The starting design was a 68-residue minibinder with two helices, modelled against a bacterial cupin domain-containing protein.

Target sequence: MTTSTEGRTVTDSASDDGRPAVVLHASEITPRQRGGGARTIPLVSQQVGAKDFLNGITMFAPGSAIPEHIHNCDESVLILKGSAVAHIDGKQYPVSVGDNSFIPAGIQHFFHNTSETEELHIFWTYASTDATRTVIATGVTTRIDEEHGTNIA

Starting binder sequence: NEEEEKEEERRMLQYMLMEVSMMDQIVQEMLDAVEKETGDEELMKMLREMLEMLEEIREMLRKMLAKQ

Structure prediction before any mutation:
Amino acid sequence: MTTSTEGRTVTDSASDDGRPAVVLHASEITPRQRGGGARTIPLVSQQVGAKDFLNGITMFAPGSAIPEHIHNCDESVLILKGSAVAHIDGKQYPVSVGDNSFIPAGIQHFFHNTSETEELHIFWTYASTDATRTVIATGVTTRIDEEHGTNIA
Amino acid sequence: NEEEEKEEERRMLQYMLMEVSMMDQIVQEMLDAVEKETGDEELMKMLREMLEMLEEIREMLRKMLAKQ
């Protein structure tokens, strides 16, 4: 018997391999504090049965950014709220609500919330449940699911 | 002039705030790694103290920007 977790509605459905569809209610999930004014709501993960991708929402306080990094898989980043400057491969691209960045594996990037007053919310998707982040400044690689507390191993 | 100096100060404060937010996240990752790999209590205490200082600096910078 699987215990329901925060913000989940597990349906009566099941795929061929016994994985039910799940509705994830972001407003009912406690954000994970990431430091530096960033908070993350993990959504799709192996913990809910995903095999092929991860996604979630990260919220940035005014003026904050995460360190420049790369991934081992493709990433999609949609702006849900606010605006930012996307730093991609050393160049700057202003982005706002509805804009989507496609970032292949190995491309250095980060997003900077340049607003002095408003939060930035991004919706990210990694094209692998084995997605990693390597921070350029430190050379340290971590699994995304471990960073978010959604790993199953 | 005074307007140019204020704008330069604003840009400097914005840059410092961005950098401090990035440093905060790096230190948080270091703390997480130490906790997972060794559990070295003395090092974890030092890293938590660094996080507290970074948060104080972030708040000071935010207040300085608000006064602009």

The binder's first helix made nearly all the contacts. Its Arg10 and Gln14 paired with target Glu116, while Leu17, Met18, Ser21, Met22, Gln25 and Ile26 lay along the target's Gly63–Pro67 loop and nearby residues, including Phe110 and His112. Binder Asp24 and, from the second helix, Arg58 rested against target Gly36. All structures and binding changes described here were computed, not measured in the laboratory.

## Step 1: Glu29Trp

For Glu29Trp, the predicted outcome was a loss of affinity. Binder Glu29, in the first helix, had sat near the like-charged target Glu147. Tryptophan removed that pairing but found no lasting contact, possibly leaving a large nonpolar ring exposed. The edit was not kept.

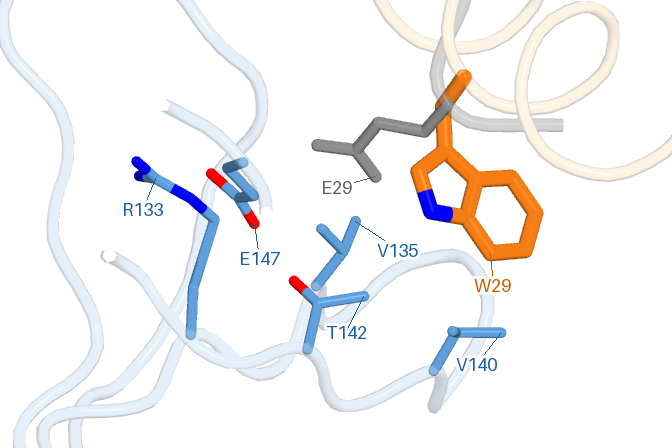
Glu29Trp near target Arg133, Val135 and Glu147, with the old side chain in gray, the new one in orange and target residues in blue. Only one of the repeated predictions is pictured each time, with dashes for its possible hydrogen bonds; the text follows the consensus of the predictions, so the two can differ.

## Step 2: Gln25Ala

With Gln25Ala, the binder's modelled hold on the target tightened. Glutamine had touched target Gly35, Ile66 and Pro67 and hydrogen-bonded to the Ala65 backbone, whereas alanine touched only Pro67. Binder Ser21 also lost its hydrogen bond to Ala65, and binder Glu29 no longer sat close to target Glu147. A small side chain may have let the helix settle more comfortably against the loop. The edit entered the parent sequence, the best design so far.

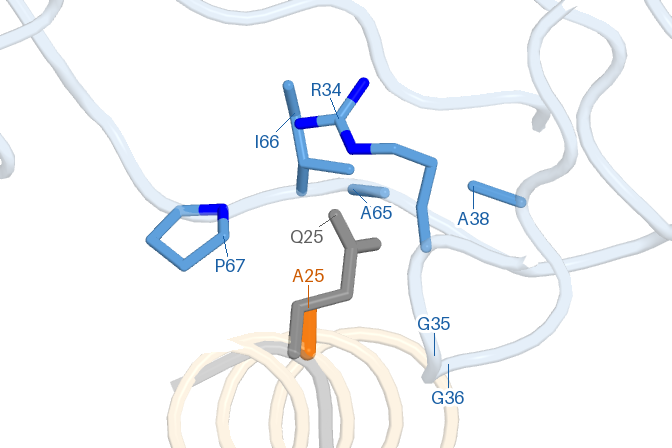
Gln25Ala beside target Gly35, Ala65, Ile66 and Pro67.

## Step 3: Leu17Thr

Computationally, the binder carrying Leu17Thr bound comparably to the parent sequence. Both side chains rested on target Gly63, and binder Ser21 regained its hydrogen bond to target Ala65. This contact apparently did not need leucine's hydrophobic bulk. Leu17 was retained.

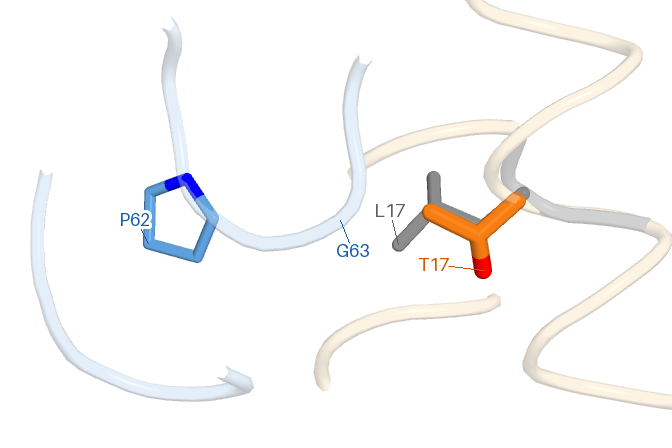
Leu17Thr beside target Pro62 and Gly63.

## Step 4: Gln14Asn

Carrying Gln14Asn, the binder was predicted to interact more weakly than the parent sequence. The amide, now shorter by one methylene, hydrogen-bonded to target His112 instead of Glu116. The new bond may have been poorly placed, although the contacts alone did not establish the cause. Gln14 stayed.

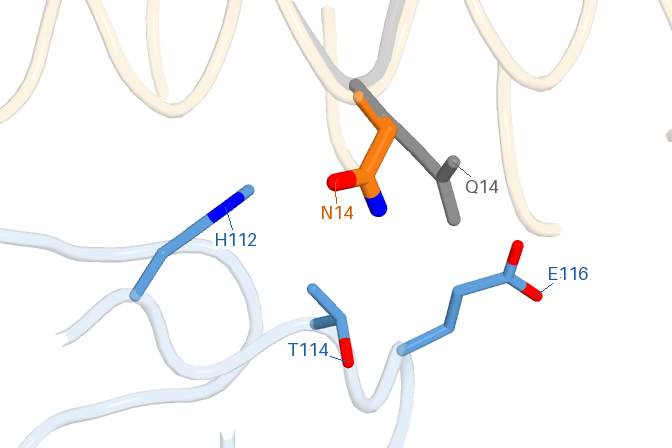
Gln14Asn near target His112, Thr114 and Glu116.

## Step 5: Ile26Gln

Ile26Gln gave a predicted loss of affinity. Isoleucine had packed against target Pro67 and Thr138, and glutamine kept only Pro67. The Ser21 hydrogen bond returned, but so did the proximity of binder Glu29 to target Glu147. A flexible, polar side chain probably suited this patch less well than a branched, hydrophobic one. The edit was dropped.

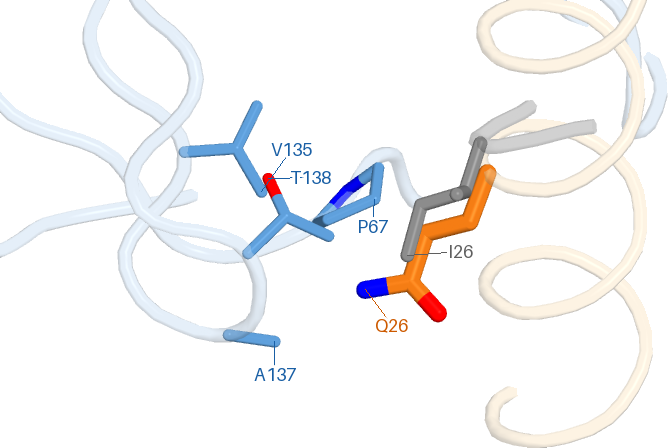
Ile26Gln near target Pro67, Val135, Ala137 and Thr138.

## Step 6: Gln14Ala

With Gln14Ala, the computed hold on the target was essentially unchanged. Alanine gave up the hydrogen bond to target Glu116 and made no stable contact, while the Ser21 bond reappeared. The glutamine's bond thus seemed dispensable, and its loss alone was unlikely to explain the asparagine result. The parent sequence stood.

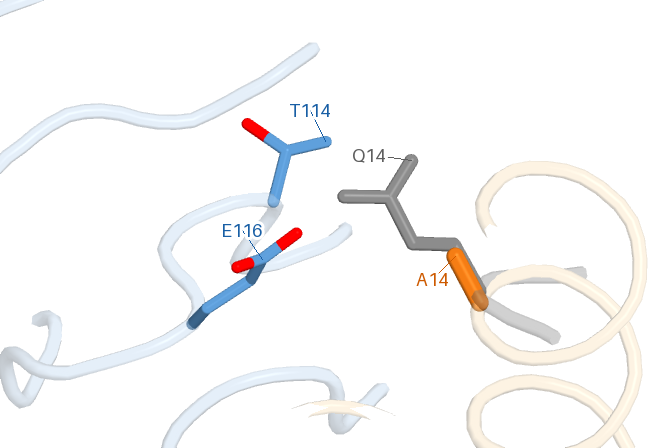
Gln14Ala near target Thr114 and Glu116.

## Step 7: Gln28Phe

In the model, the binder carrying Gln28Phe bound more favorably than the parent sequence. Glutamine had lain against target Arg34 and Gly35, and phenylalanine extended that contact to Gln33. A flat aromatic ring plausibly covered this strand better, particularly where glycine leaves the backbone accessible. Phe28 joined Ala25 in the parent sequence.

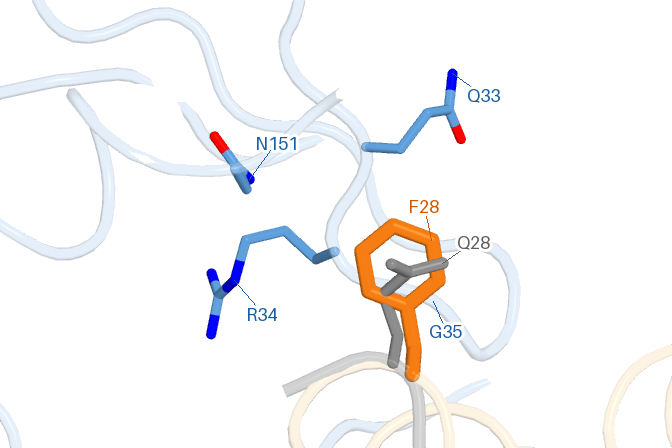
Gln28Phe beside target Gln33, Arg34 and Gly35.

## Step 8: Ala25Glu + Asp32Gln

Carrying Ala25Glu + Asp32Gln, the binder formed a weaker predicted interaction than the parent sequence. Glu25 kept the contact with target Pro67, added Ile66 and Arg34, and formed a salt bridge with the latter. Binder position 32 had no persistent contact before or after. The Ser21 bond and a salt bridge from binder Lys36 to target Glu146 also appeared. These additions may not have offset the cost of fitting a longer, charged residue at position 25, but this step could not separate the edits. Neither was kept.

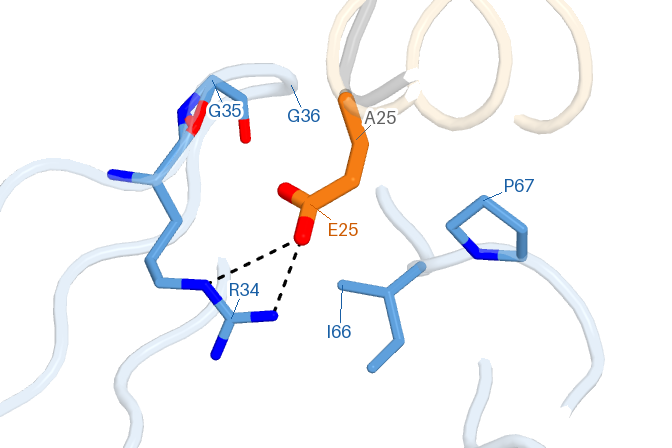
Ala25Glu near target Arg34, Ile66 and Pro67.

## Step 9: Asp24Gln + Leu65Tyr

For Asp24Gln + Leu65Tyr, the prediction was no appreciable change in affinity. Gln24 still touched target Gly36 but lost the hydrogen bond to its backbone. In the second helix, Tyr65 kept leucine's packing on target Glu116 and added a hydrogen bond to it. Binder Gln14 shifted from Glu116 to target His112 and the Thr114 backbone, binder Leu17 left target Gly63, and the Ser21 bond returned. Gains and losses may have cancelled, and the pair was not adopted.

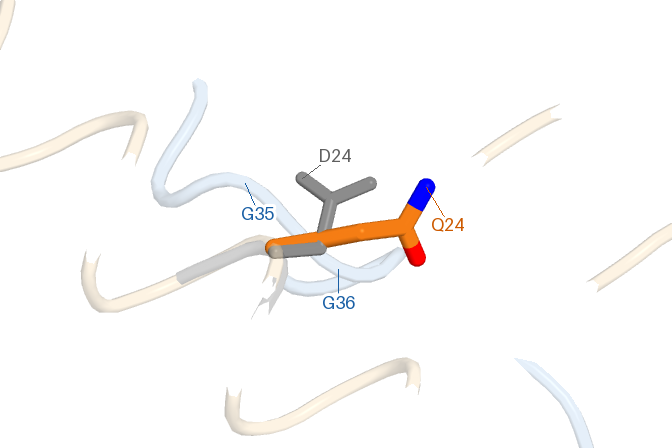
Asp24Gln beside target Gly35 and Gly36.

## Step 10: Arg11Gln

With Arg11Gln, the predicted hold stayed about the same. Neither side chain at this first-helix position engaged the target consistently, which probably explains why removing the charge mattered little. Arg11 remained.

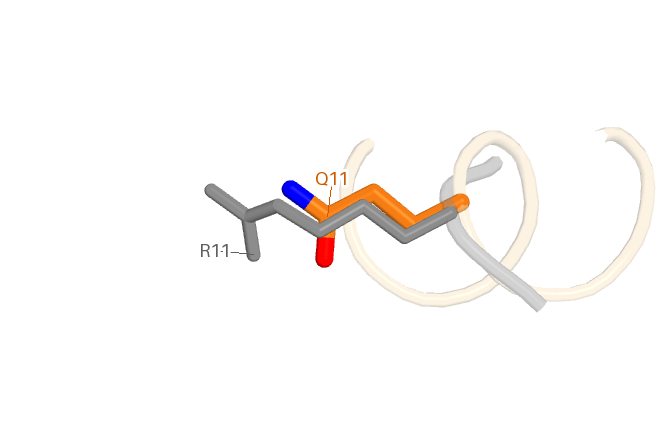
Arg11Gln, with no target residue close enough to be drawn.

## Step 11: Ala25Asn

By computation, the Ala25Asn binder bound about as well as the parent sequence. Asparagine kept the contact with target Pro67, added Ile66 and hydrogen-bonded to the Arg34 backbone, and the Ser21 bond formed again. This short amide seemed to be accommodated, though its extra contacts brought no net benefit. Ala25 was retained.

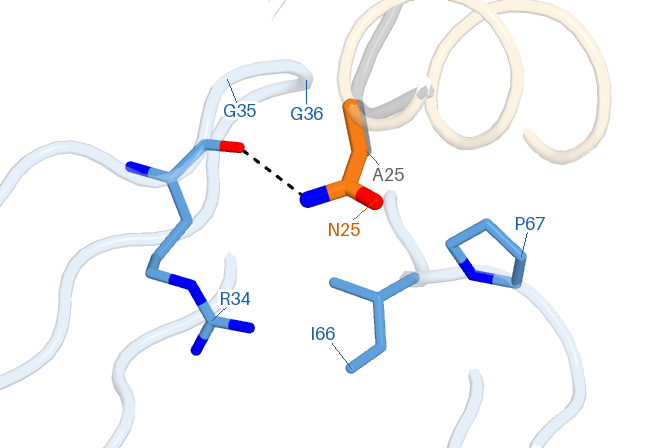
Ala25Asn near target Arg34, Ile66 and Pro67.

## Step 12: Met22Leu

Carrying Met22Leu, the binder was predicted to interact far more weakly than the parent sequence. Methionine had spanned target Ala65, Ile66, Pro67 and Phe110, and leucine no longer reached Phe110. Binder Ile26 also lost target Thr138, while binder Glu29 gained a salt bridge with target Arg133. Both side chains are hydrophobic, so methionine's length and unbranched flexibility were probably what counted. The edit was rejected.

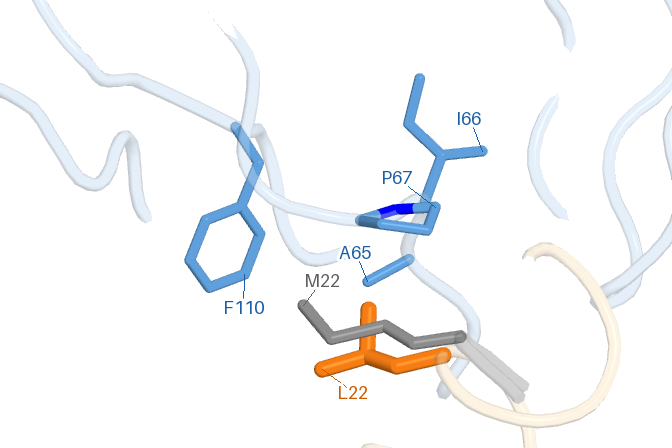
Met22Leu beside target Ala65, Ile66, Pro67 and Phe110.

## Step 13: Asp24Ser + Ala25Leu

The predicted result of Asp24Ser + Ala25Leu was a loss of affinity. Ser24 preserved the hydrogen bond to the target Gly36 backbone but no longer packed on that residue. Leu25 touched target Arg34 and Ile66 as well as Pro67. Crowding at position 25, reduced packing at position 24, or both could have been responsible. Neither edit was carried forward.

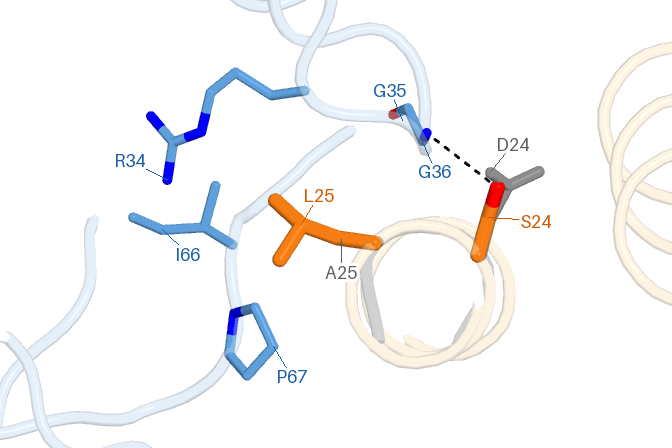
Asp24Ser + Ala25Leu near target Arg34, Gly36, Ile66 and Pro67.

## Step 14: Ala25Glu

With Ala25Glu alone, the modelled hold loosened. Glutamate again added target Arg34 and Ile66 to the Pro67 contact, this time without a salt bridge, and the Ser21 bond returned. The edit was therefore unfavorable even without Asp32Gln. Together with the glutamine, asparagine and leucine variants, this suggested limited room at position 25. Alanine stayed.

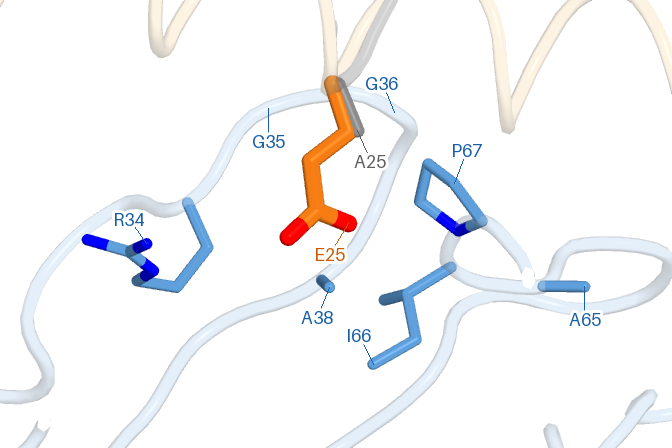
Ala25Glu near target Arg34, Gly35, Ile66 and Pro67.

## Step 15: Gln14Lys + Arg58Met

Computationally, the binder carrying Gln14Lys + Arg58Met compared favorably with the parent sequence. Lys14 replaced glutamine's hydrogen bond to target Glu116 with packing and a salt bridge, while Met58 gave up arginine's contact with target Gly36. Binder Arg62 gained a hydrogen bond to the target Pro62 backbone, and the Ser21 bond was restored. A long, positive side chain plausibly suited the acidic Glu116, but neither edit was tested alone, so the gain belonged to the pair. Both entered the parent sequence.

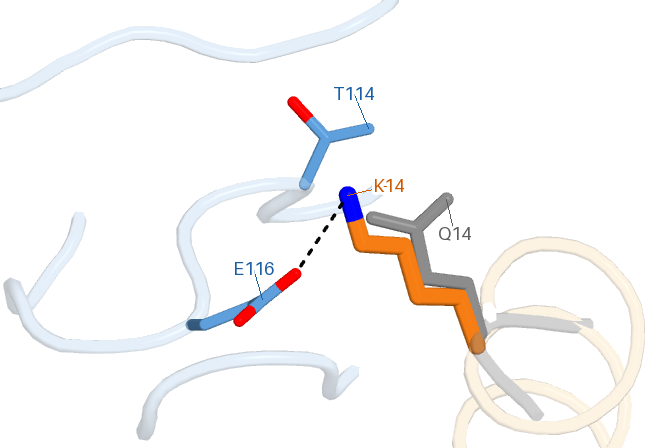
Gln14Lys near target Thr114 and Glu116.

## Step 16: Arg10Glu + Ile26Tyr

Carrying Arg10Glu + Ile26Tyr, the binder made a weaker computed interaction than the parent sequence. Glu10 turned a salt bridge with target Glu116 into a pairing of like charges. Tyr26 kept isoleucine's contacts with target Pro67 and Thr138 and added Val135 and Ala137. Repulsion was a plausible cause, although a poor fit of the tyrosine could not be excluded. Both edits were discarded.

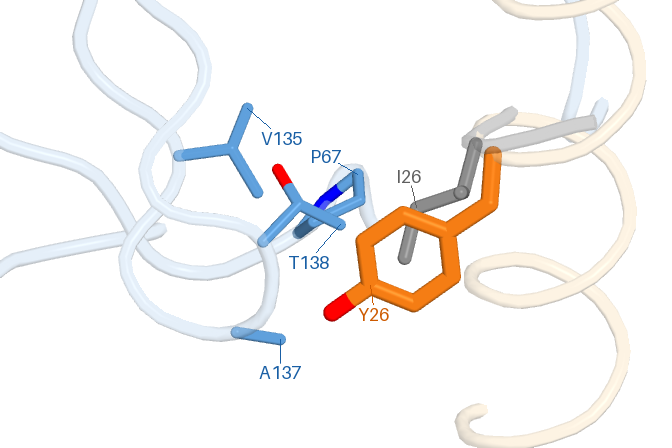
Ile26Tyr beside target Pro67, Val135, Ala137 and Thr138.

## The final design and the target's preferences

The best design overall carried Gln14Lys + Gln25Ala + Gln28Phe + Arg58Met. It was predicted to bind far better than the starting design, and its interface was modelled with confidence.

Final binder sequence: NEEEEKEEERRMLKYMLMEVSMMDAIVFEMLDAVEKETGDEELMKMLREMLEMLEEIMEMLRKMLAKQ

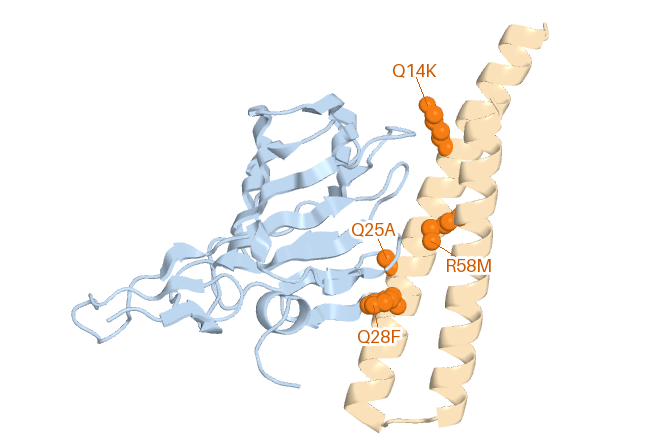
The final complex, with the target in pale blue, the binder in pale orange and side chains that differ from the start as orange spheres.

The predictions favored a hydrophobic center on the binder's first helix, with Met22 reaching across the target's Ala65–Pro67 stretch to Phe110 and Ile26 packing on Pro67 and Thr138. Binder Met18, against target Phe110 and His112, completed this center but was never varied. Alongside, they favored a small residue at binder position 25 and an aromatic ring at 28, over target Gln33–Gly35. Near target Glu116, they were consistent with positive side chains at binder positions 10 and 14, though charge edits there came only in pairs. Binder Ser21 and Asp24 supplied hydrogen bonds to the target backbone, but the Ser21 bond came and went without tracking the outcome. Positions 11 and 17 tolerated the polar replacements tried.

The predictions argued most strongly against leucine at binder position 22, and also against longer side chains at 25, glutamine at 26, asparagine at 14, tryptophan at 29 and, less certainly, negative charge facing target Glu116. Overall, they appeared to favor side chains that fitted the surface over those that simply added contacts.